# Nanobody variants against ImuA

The target is protein ImuA from Alphaproteobacteria: MSADLFSSFPLRKARVHEVLGPAAVSFAAVTAAQAGAGLLWVREGWRGEMPNPVGLSPYFDPSTLLVAQVKTQADGLAVMEEALRDGALPLVVIELGQPLGLTPGRRLQLAAQAGQSTGLCLISDGMGSNAAETRWQCAPVFDPVFDPGDSTLQRWDLIKNKSGTLGAWHVRWDTASRRLRMVSPAGK

The starting nanobody, numbered sequentially along its chain: QVQLQESGGGLVQAGGSLRLSCAASGISFRAAFFAWYRQTPGKQRERIAIILRSGFTAYVDSVKGRFTISRDDAKNTMYLQMNSLIPEDTAVYYCNLVSLASGRLEDFWGRGTQVTVSS

Here is the predicted structure of the unmutated complex.
Amino acid sequence: MSADLFSSFPLRKARVHEVLGPAAVSFAAVTAAQAGAGLLWVREGWRGEMPNPVGLSPYFDPSTLLVAQVKTQADGLAVMEEALRDGALPLVVIELGQPLGLTPGRRLQLAAQAGQSTGLCLISDGMGSNAAETRWQCAPVFDPVFDPGDSTLQRWDLIKNKSGTLGAWHVRWDTASRRLRMVSPAGK
Amino acid sequence: QVQLQESGGGLVQAGGSLRLSCAASGISFRAAFFAWYRQTPGKQRERIAIILRSGFTAYVDSVKGRFTISRDDAKNTMYLQMNSLIPEDTAVYYCNLVSLASGRLEDFWGRGTQVTVSS
Repeated sequence: MSADLFSSFPLRKARVHEVLGPAAVSFAAVTAAQAGAGLLWVREGWRGEMPNPVGLSPYFDPSTLLVAQVKTQADGLAVMEEALRDGALPLVVIELGQPLGLTPGRRLQLAAQAGQSTGLCLISDGMGSNAAETRWQCAPVFDPVFDPGDSTLQRWDLIKNKSGTLGAWHVRWDTASRRLRMVSPAGK
Repeated sequence: QVQLQESGGGLVQAGGSLRLSCAASGISFRAAFFAWYRQTPGKQRERIAIILRSGFTAYVDSVKGRFTISRDDAKNTMYLQMNSLIPEDTAVYYCNLVSLASGRLEDFWGRGTQVTVSS
């Protein structure tokens, strides 16, 4: 059976998911907009900057973004685990710079279950955990036929799913309605 | 019964500082997640800072580097140190306490304290 995009998105709550690719931040922003409440964004301080507020504003009010700067990835994972377990924040996002092993990944999953919260790890290729519920690869797609103003056509690939159903789609964000639209299934 | 009492608000000139306090009673302070919110007229409350049981803190960009949330578990009190105040910081400030001590997520609110920053 082919996976329907909306059977896998919005992301399953009480789970930790992963995203990679040049549109990973956009994926995280869409996820935050669908969650409705504020989010915690965890990143190492040596990255030097927050996610670009202008790039986030099509998705949600960036003034609501809580940012945690940590010195190490180990500290970031500890913060994420505590925040997920507490459950006061519906979404916790972390930028990972080092591979995430199975044991740390399982700890995050248990924390998300305990707090009934959602986790999202921004990773590079090859850095994911086998514990992740889903893994997405996201990239912008150039489309010379369309000039939609505030939105960019993207390709979202579901490359890991604990259910075993994978898929790929072309999507757009409708800034006016603040909704994700599936434009077409994508091959491959 | 859980009660939260804010104090420390008032009128201050731009560039000045204030320290808000939130005293909690009726709950184990160490079992709690705390936040400060603020609300300007006609807008929804916004969460501007959090502090977890471990002491970890996070802030929205508009206050980062200027505001510091802290907690004193021995006094059952949470604080917000506000430095380099600007007129845009004028709002009613609320403390919020969230607890899982009962096995469910419960949140409690203070009555709020007015902060007014004059130019």

All structures and outcomes here reflect a computer model's view of the interface, not lab measurements.

## I50V

Binder I50, in CDR2, rests against L66 on a target strand. Predicted binding of the I50V variant is weaker than that of the starting design, which stays as the working design. No reliable pose emerges. Valine is one carbon shorter and may not reach L66 as well.

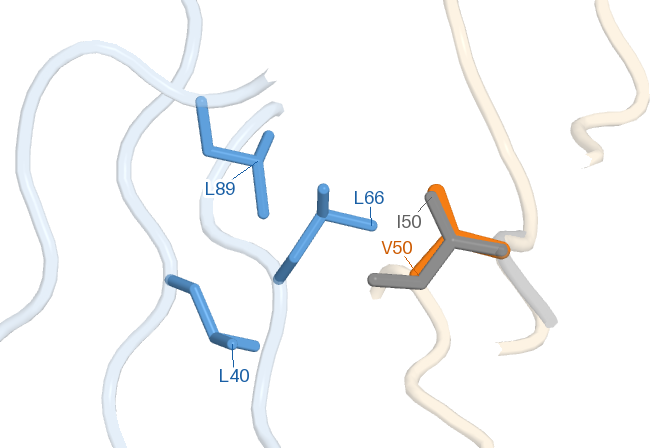
I50V near target L40, L66 and L89, with the old side chain gray, the new one orange and target residues blue. The close-ups each come from a single predicted structure, whose polar contacts are dashed; the text counts only contacts that most of the models share.

## F56L+Y59L

In CDR2, F56 covers target A68 and V79, while Y59 forms a backbone-to-backbone hydrogen bond with target V67. Adding F56L+Y59L should make binding much weaker. The model cannot place this variant confidently. Both swaps remove an aromatic ring, but their effects can't be separated.

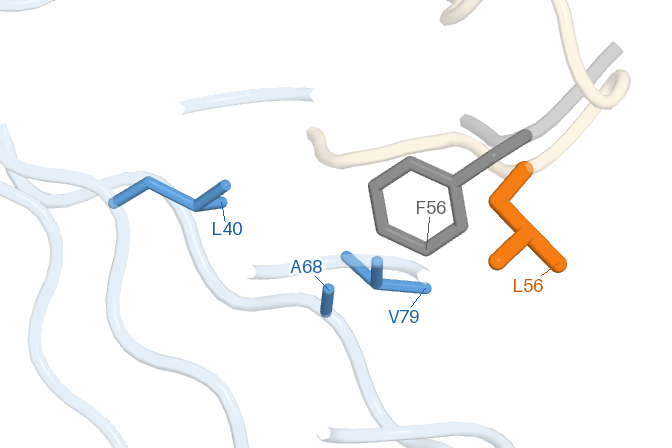
F56L near target L40, A68 and V79.

## R53H+A58W

The backbone of binder R53 hydrogen-bonds to target E82, and A58, also in CDR2, sits against target A68. The model says R53H+A58W greatly weakens the interface. The binding pose is uncertain. Tryptophan may be too bulky beside the target strand, though losing arginine could also matter.

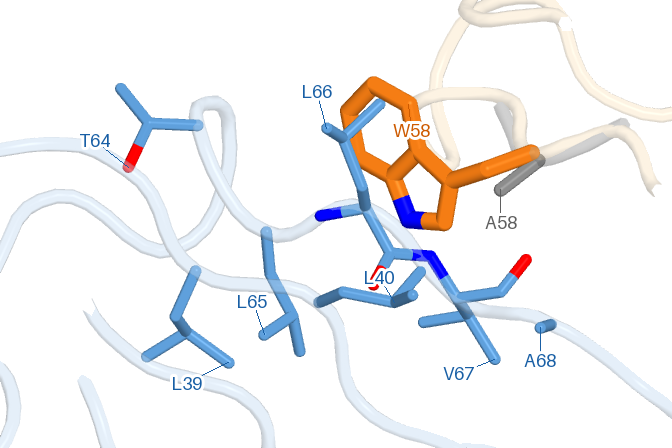
A58W overlaid on the earlier pose, near target L40, L66, V67 and A68.

## L52E+A58P

L52, in CDR2, leans on target E82, and binder A58 meets target A68. Introduced together, L52E+A58P is a major predicted setback. No dependable pose results. Glutamate would put like charges side by side, and proline could distort the binder's strand; either might be responsible.

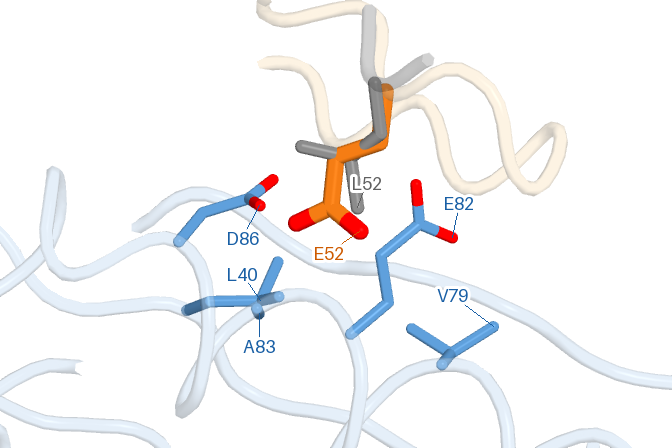
L52E overlaid on the earlier pose, near target V79, E82 and D86.

## R53T

Binder R53 bonds to target E82 through its backbone. The R53T variant's predicted binding is far weaker than the working design's, and its placement is unclear. That backbone bond doesn't explain the drop, since threonine could make it too. Arginine's positive charge may suit the acidic target pair E82 and D86.

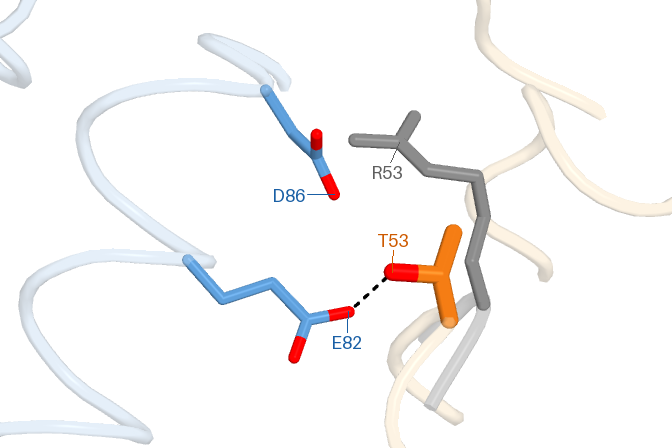
R53T near target E82 and D86.

## F33V+F56Y

F33, in CDR1, touches target A88, and binder F56 lies on target A68 and V79. Adding F33V+F56Y should make binding tighter, so this becomes the working design.

V33 contacts target D86 as well as A88. Y56 keeps V79, gives up A68 and hydrogen-bonds to target D75, while binder K64 loses its packing against target Q69. A better fit for valine or the added hydroxyl could help, but neither swap is tested alone.

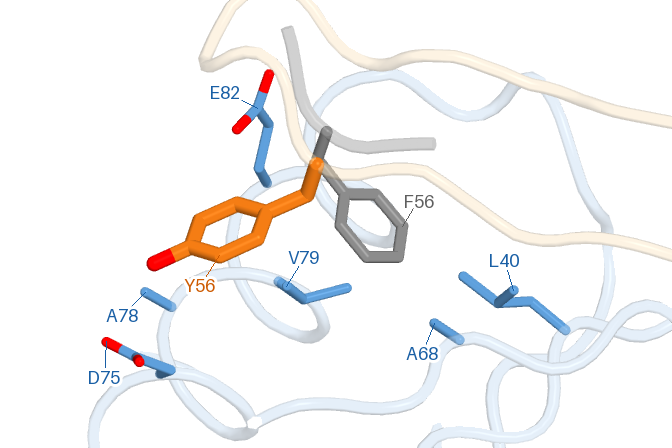
F56Y near target A68, D75 and V79.

## T57G+Y59V

T57, in CDR2, only grazes target V67 and A68, while binder Y59 makes the backbone bond to V67. The model says T57G+Y59V weakens the interface.

G57 has no steady contact, V59 loses the hydrogen bond, and binder A58 slips off target A68. Binder I50 and Y56 gain contacts, apparently too little to compensate. The swaps may loosen the backbone pairing with the target strand.

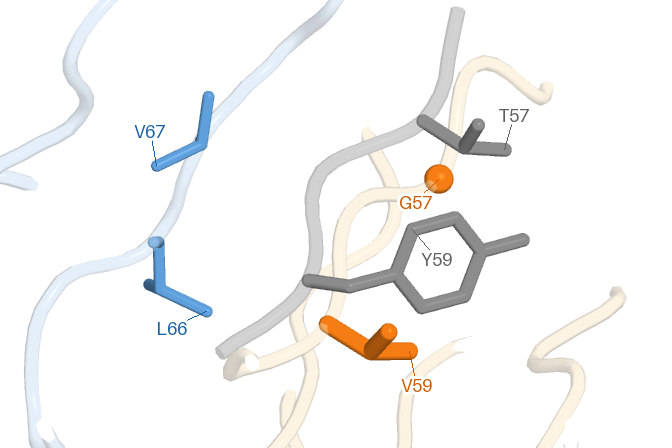
Y59V and T57G near target L66 and V67.

## I50L+L52V

In the working design, I50 lightly brushes target L40, L66 and L89, and L52 presses on target E82. Introduced into this binder, I50L+L52V is a large predicted setback, with no trustworthy pose. Both positions stay hydrophobic, so side-chain shape probably matters at one or both.

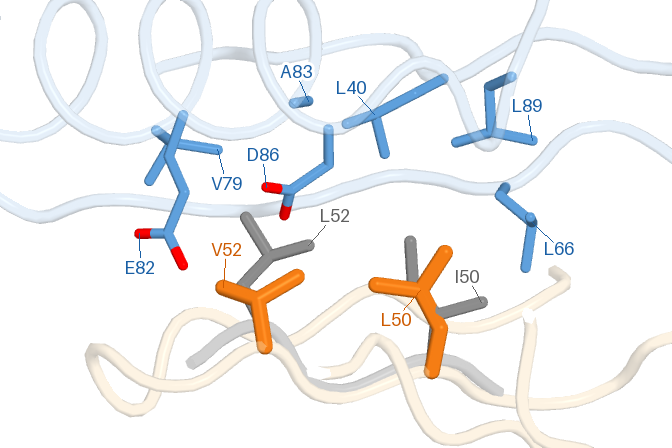
L52V and I50L overlaid on the earlier pose, near target L66, E82 and L89.

## L100R

L100, in CDR3, makes only glancing contact with target R85 and D86. The L100R variant's predicted binding is far stronger than the working design's, and the swap is carried forward.

R100 hydrogen-bonds to the backbones of target D86 and G115 and rests against G115. Binder framework residue R47 also picks up target L89. Arginine's long reach and hydrogen-bond donors likely suit exposed backbone carbonyls at these helix ends, which leucine cannot bond to.

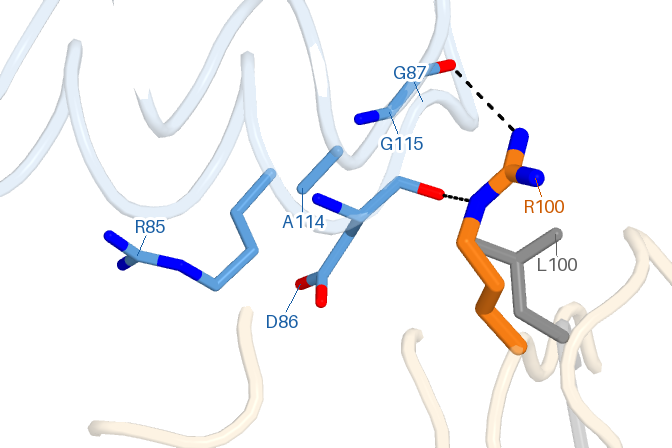
L100R near target R85, D86 and G115.

## S54G

S54, in CDR2, hydrogen-bonds to target E82 through both backbone and side chain. Adding S54G should leave binding about the same, and the working design keeps serine.

Glycine retains the backbone bond, while binder L52, R53 and Y56 gain contacts with target A83, D86 and A78, respectively. The hydroxyl looks dispensable, perhaps because the loop settles in to compensate.

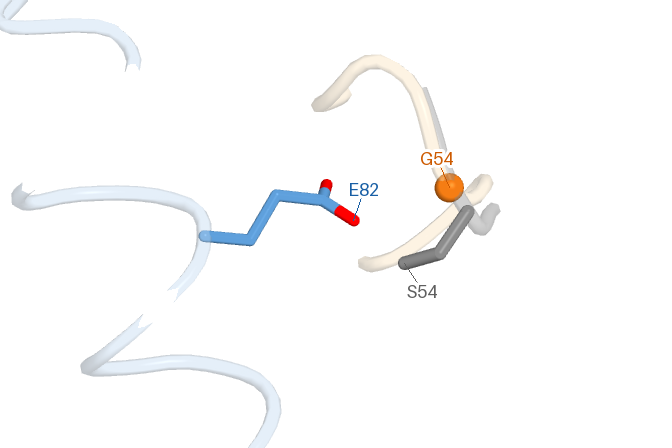
S54G beside target E82.

## I50P+L52F

Binder I50 skims target L40, L66 and L89, and binder L52 meets target E82. The model says I50P+L52F sharply weakens the interface.

P50 contacts target L66, F52 spreads over target L40, V79, E82 and A83, and binder R53 gains a salt bridge to E82. However, binder S54 loses its hydrogen bonds to E82. The larger ring or the proline may push CDR2 out of position, a cost the extra contacts don't appear to repay.

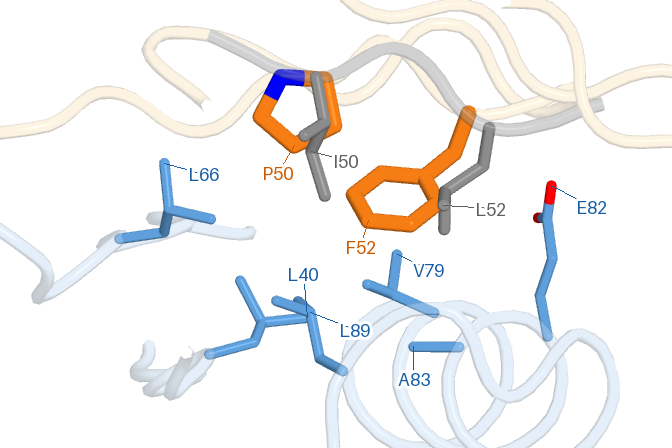
L52F and I50P near target L40, L66, V79 and E82.

## Y56S

Binder Y56 hydrogen-bonds to target D75 and lies against target V79. Introduced alone, Y56S is predicted to be roughly neutral, so tyrosine stays.

Serine only brushes target V79 and E82. Binder D61 moves against target M50 and close to the like-charged target E49. Neither the ring nor its D75 bond seems essential in this background.

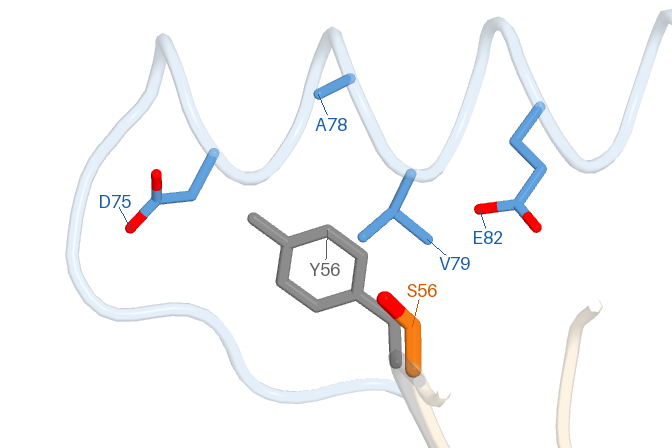
Y56S near target D75, V79 and E82.

## F34L+V98S

F34, in CDR1, has no steady target contact, while V98, in CDR3, rests on target A88. Predicted binding of the F34L+V98S variant is stronger, making it the working design.

L34 still makes no steady contact, and S98 only skims A88. Binder L105 now reaches A88, and binder R53 settles against target E82. The swapped residues' own contacts don't explain the gain, so an indirect shift of the loops is plausible.

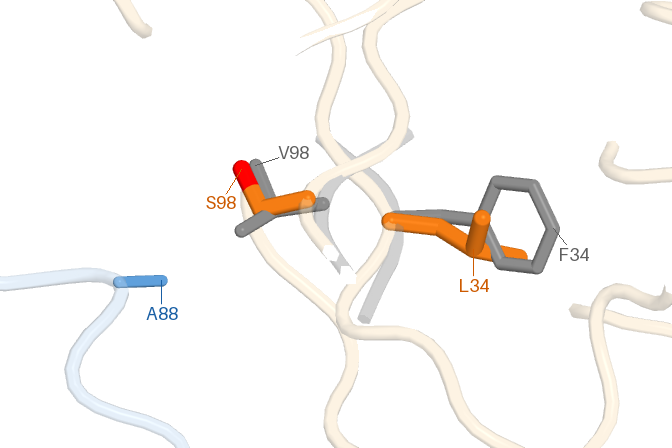
V98S and F34L, shown with target A88.

## L52K+S54H

Binder L52 and S54 both engage target E82, by packing and hydrogen bonding respectively. Adding L52K+S54H should make binding far weaker. The model finds no convincing pose. Lysine might seem to suit glutamate, but it would also sit near hydrophobic target L40 and V79, and histidine may crowd the turn.

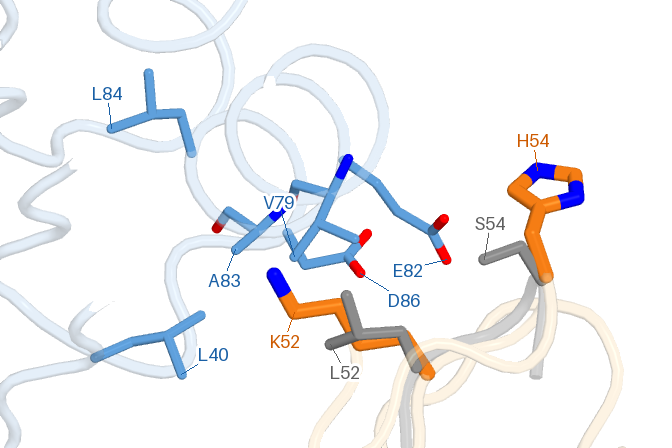
L52K and S54H overlaid on the earlier pose, near target L40, V79 and E82.

## S54G+Y56G

Binder S54 bonds to target E82, and Y56 now leans mainly on target V79. The model says S54G+Y56G leaves the interface about as strong, and the working design is unchanged.

G54 keeps the backbone bond, while G56 hardly reaches V79. Binder L52 trades E82 for target A83, and binder R53 loses its E82 contacts. This fits the earlier single swaps, where neither side chain seemed necessary.

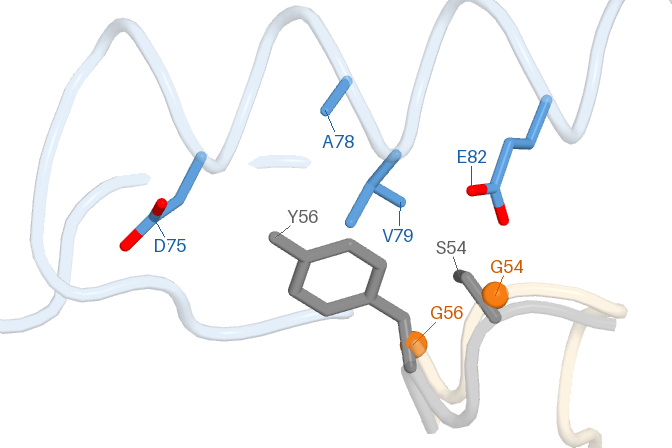
Y56G and S54G near target D75, V79 and E82.

## Y56N+A58M

Binder Y56 touches target V79, and A58 nestles against target L66, V67 and A68. Introduced here, Y56N+A58M is a predicted setback.

N56 makes only faint contact, and M58 reaches target L40 but leaves V67. Binder I50 gains target L89, while R47 loses target L66 and L89 and R53 stops packing against target E82. Since position 56 tolerates small residues, methionine's bulk is the likelier cause, though it isn't isolated.

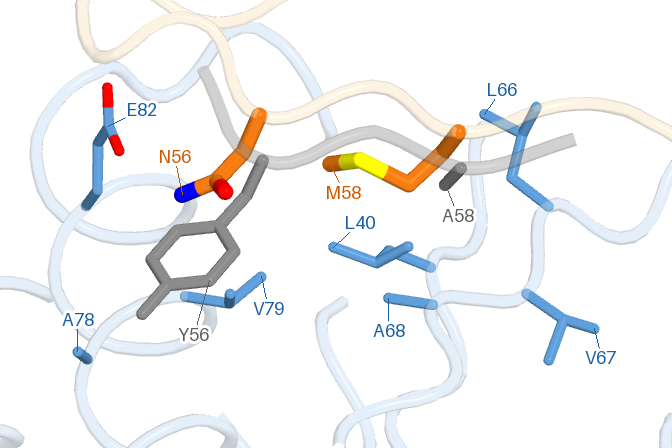
A58M and Y56N near target L40, L66, A68 and V79.

## What ImuA wants from a binder

The best design overall carries F33V+F34L+F56Y+V98S+L100R: QVQLQESGGGLVQAGGSLRLSCAASGISFRAAVLAWYRQTPGKQRERIAIILRSGYTAYVDSVKGRFTISRDDAKNTMYLQMNSLIPEDTAVYYCNLSSRASGRLEDFWGRGTQVTVSS

Its modelled interface is confident, and its predicted binding is far better than at the start.

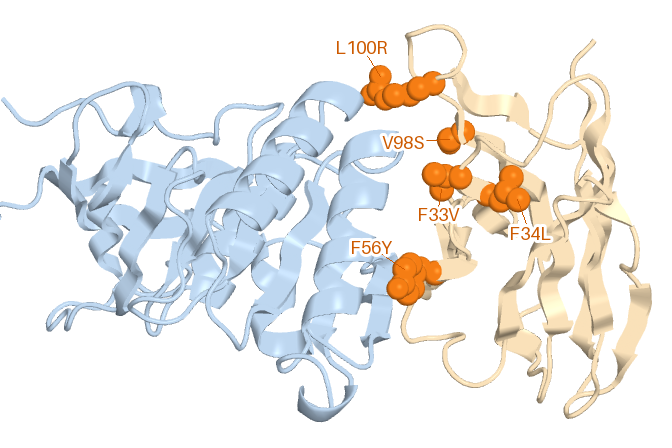
The final complex, with the target pale blue, the binder pale orange and changed side chains as orange spheres.

The predictions favor arginine at binder position 100, bonding to the backbones of target D86 and G115; this is the clearest single gain. They also favor R53, which in the final model bonds to target E82 and forms a salt bridge with D86.

Along the target strand, they favor hydrophobic I50 against L66, a small A58, and Y59 pairing with the V67 backbone, flanked by framework R47, V60 and K64. Binder L52 is best kept beside target E82, while V33 and L105 cover target A88. V33, L34 and S98 are supported only as parts of paired swaps.

Positions 54 and 56 tolerate small residues. The predictions argue against shortening I50 or putting threonine at 53. With less certainty, because those swaps came in pairs, they disfavor charge or reshaping at 52, bulk or proline at 58, and replacing Y59.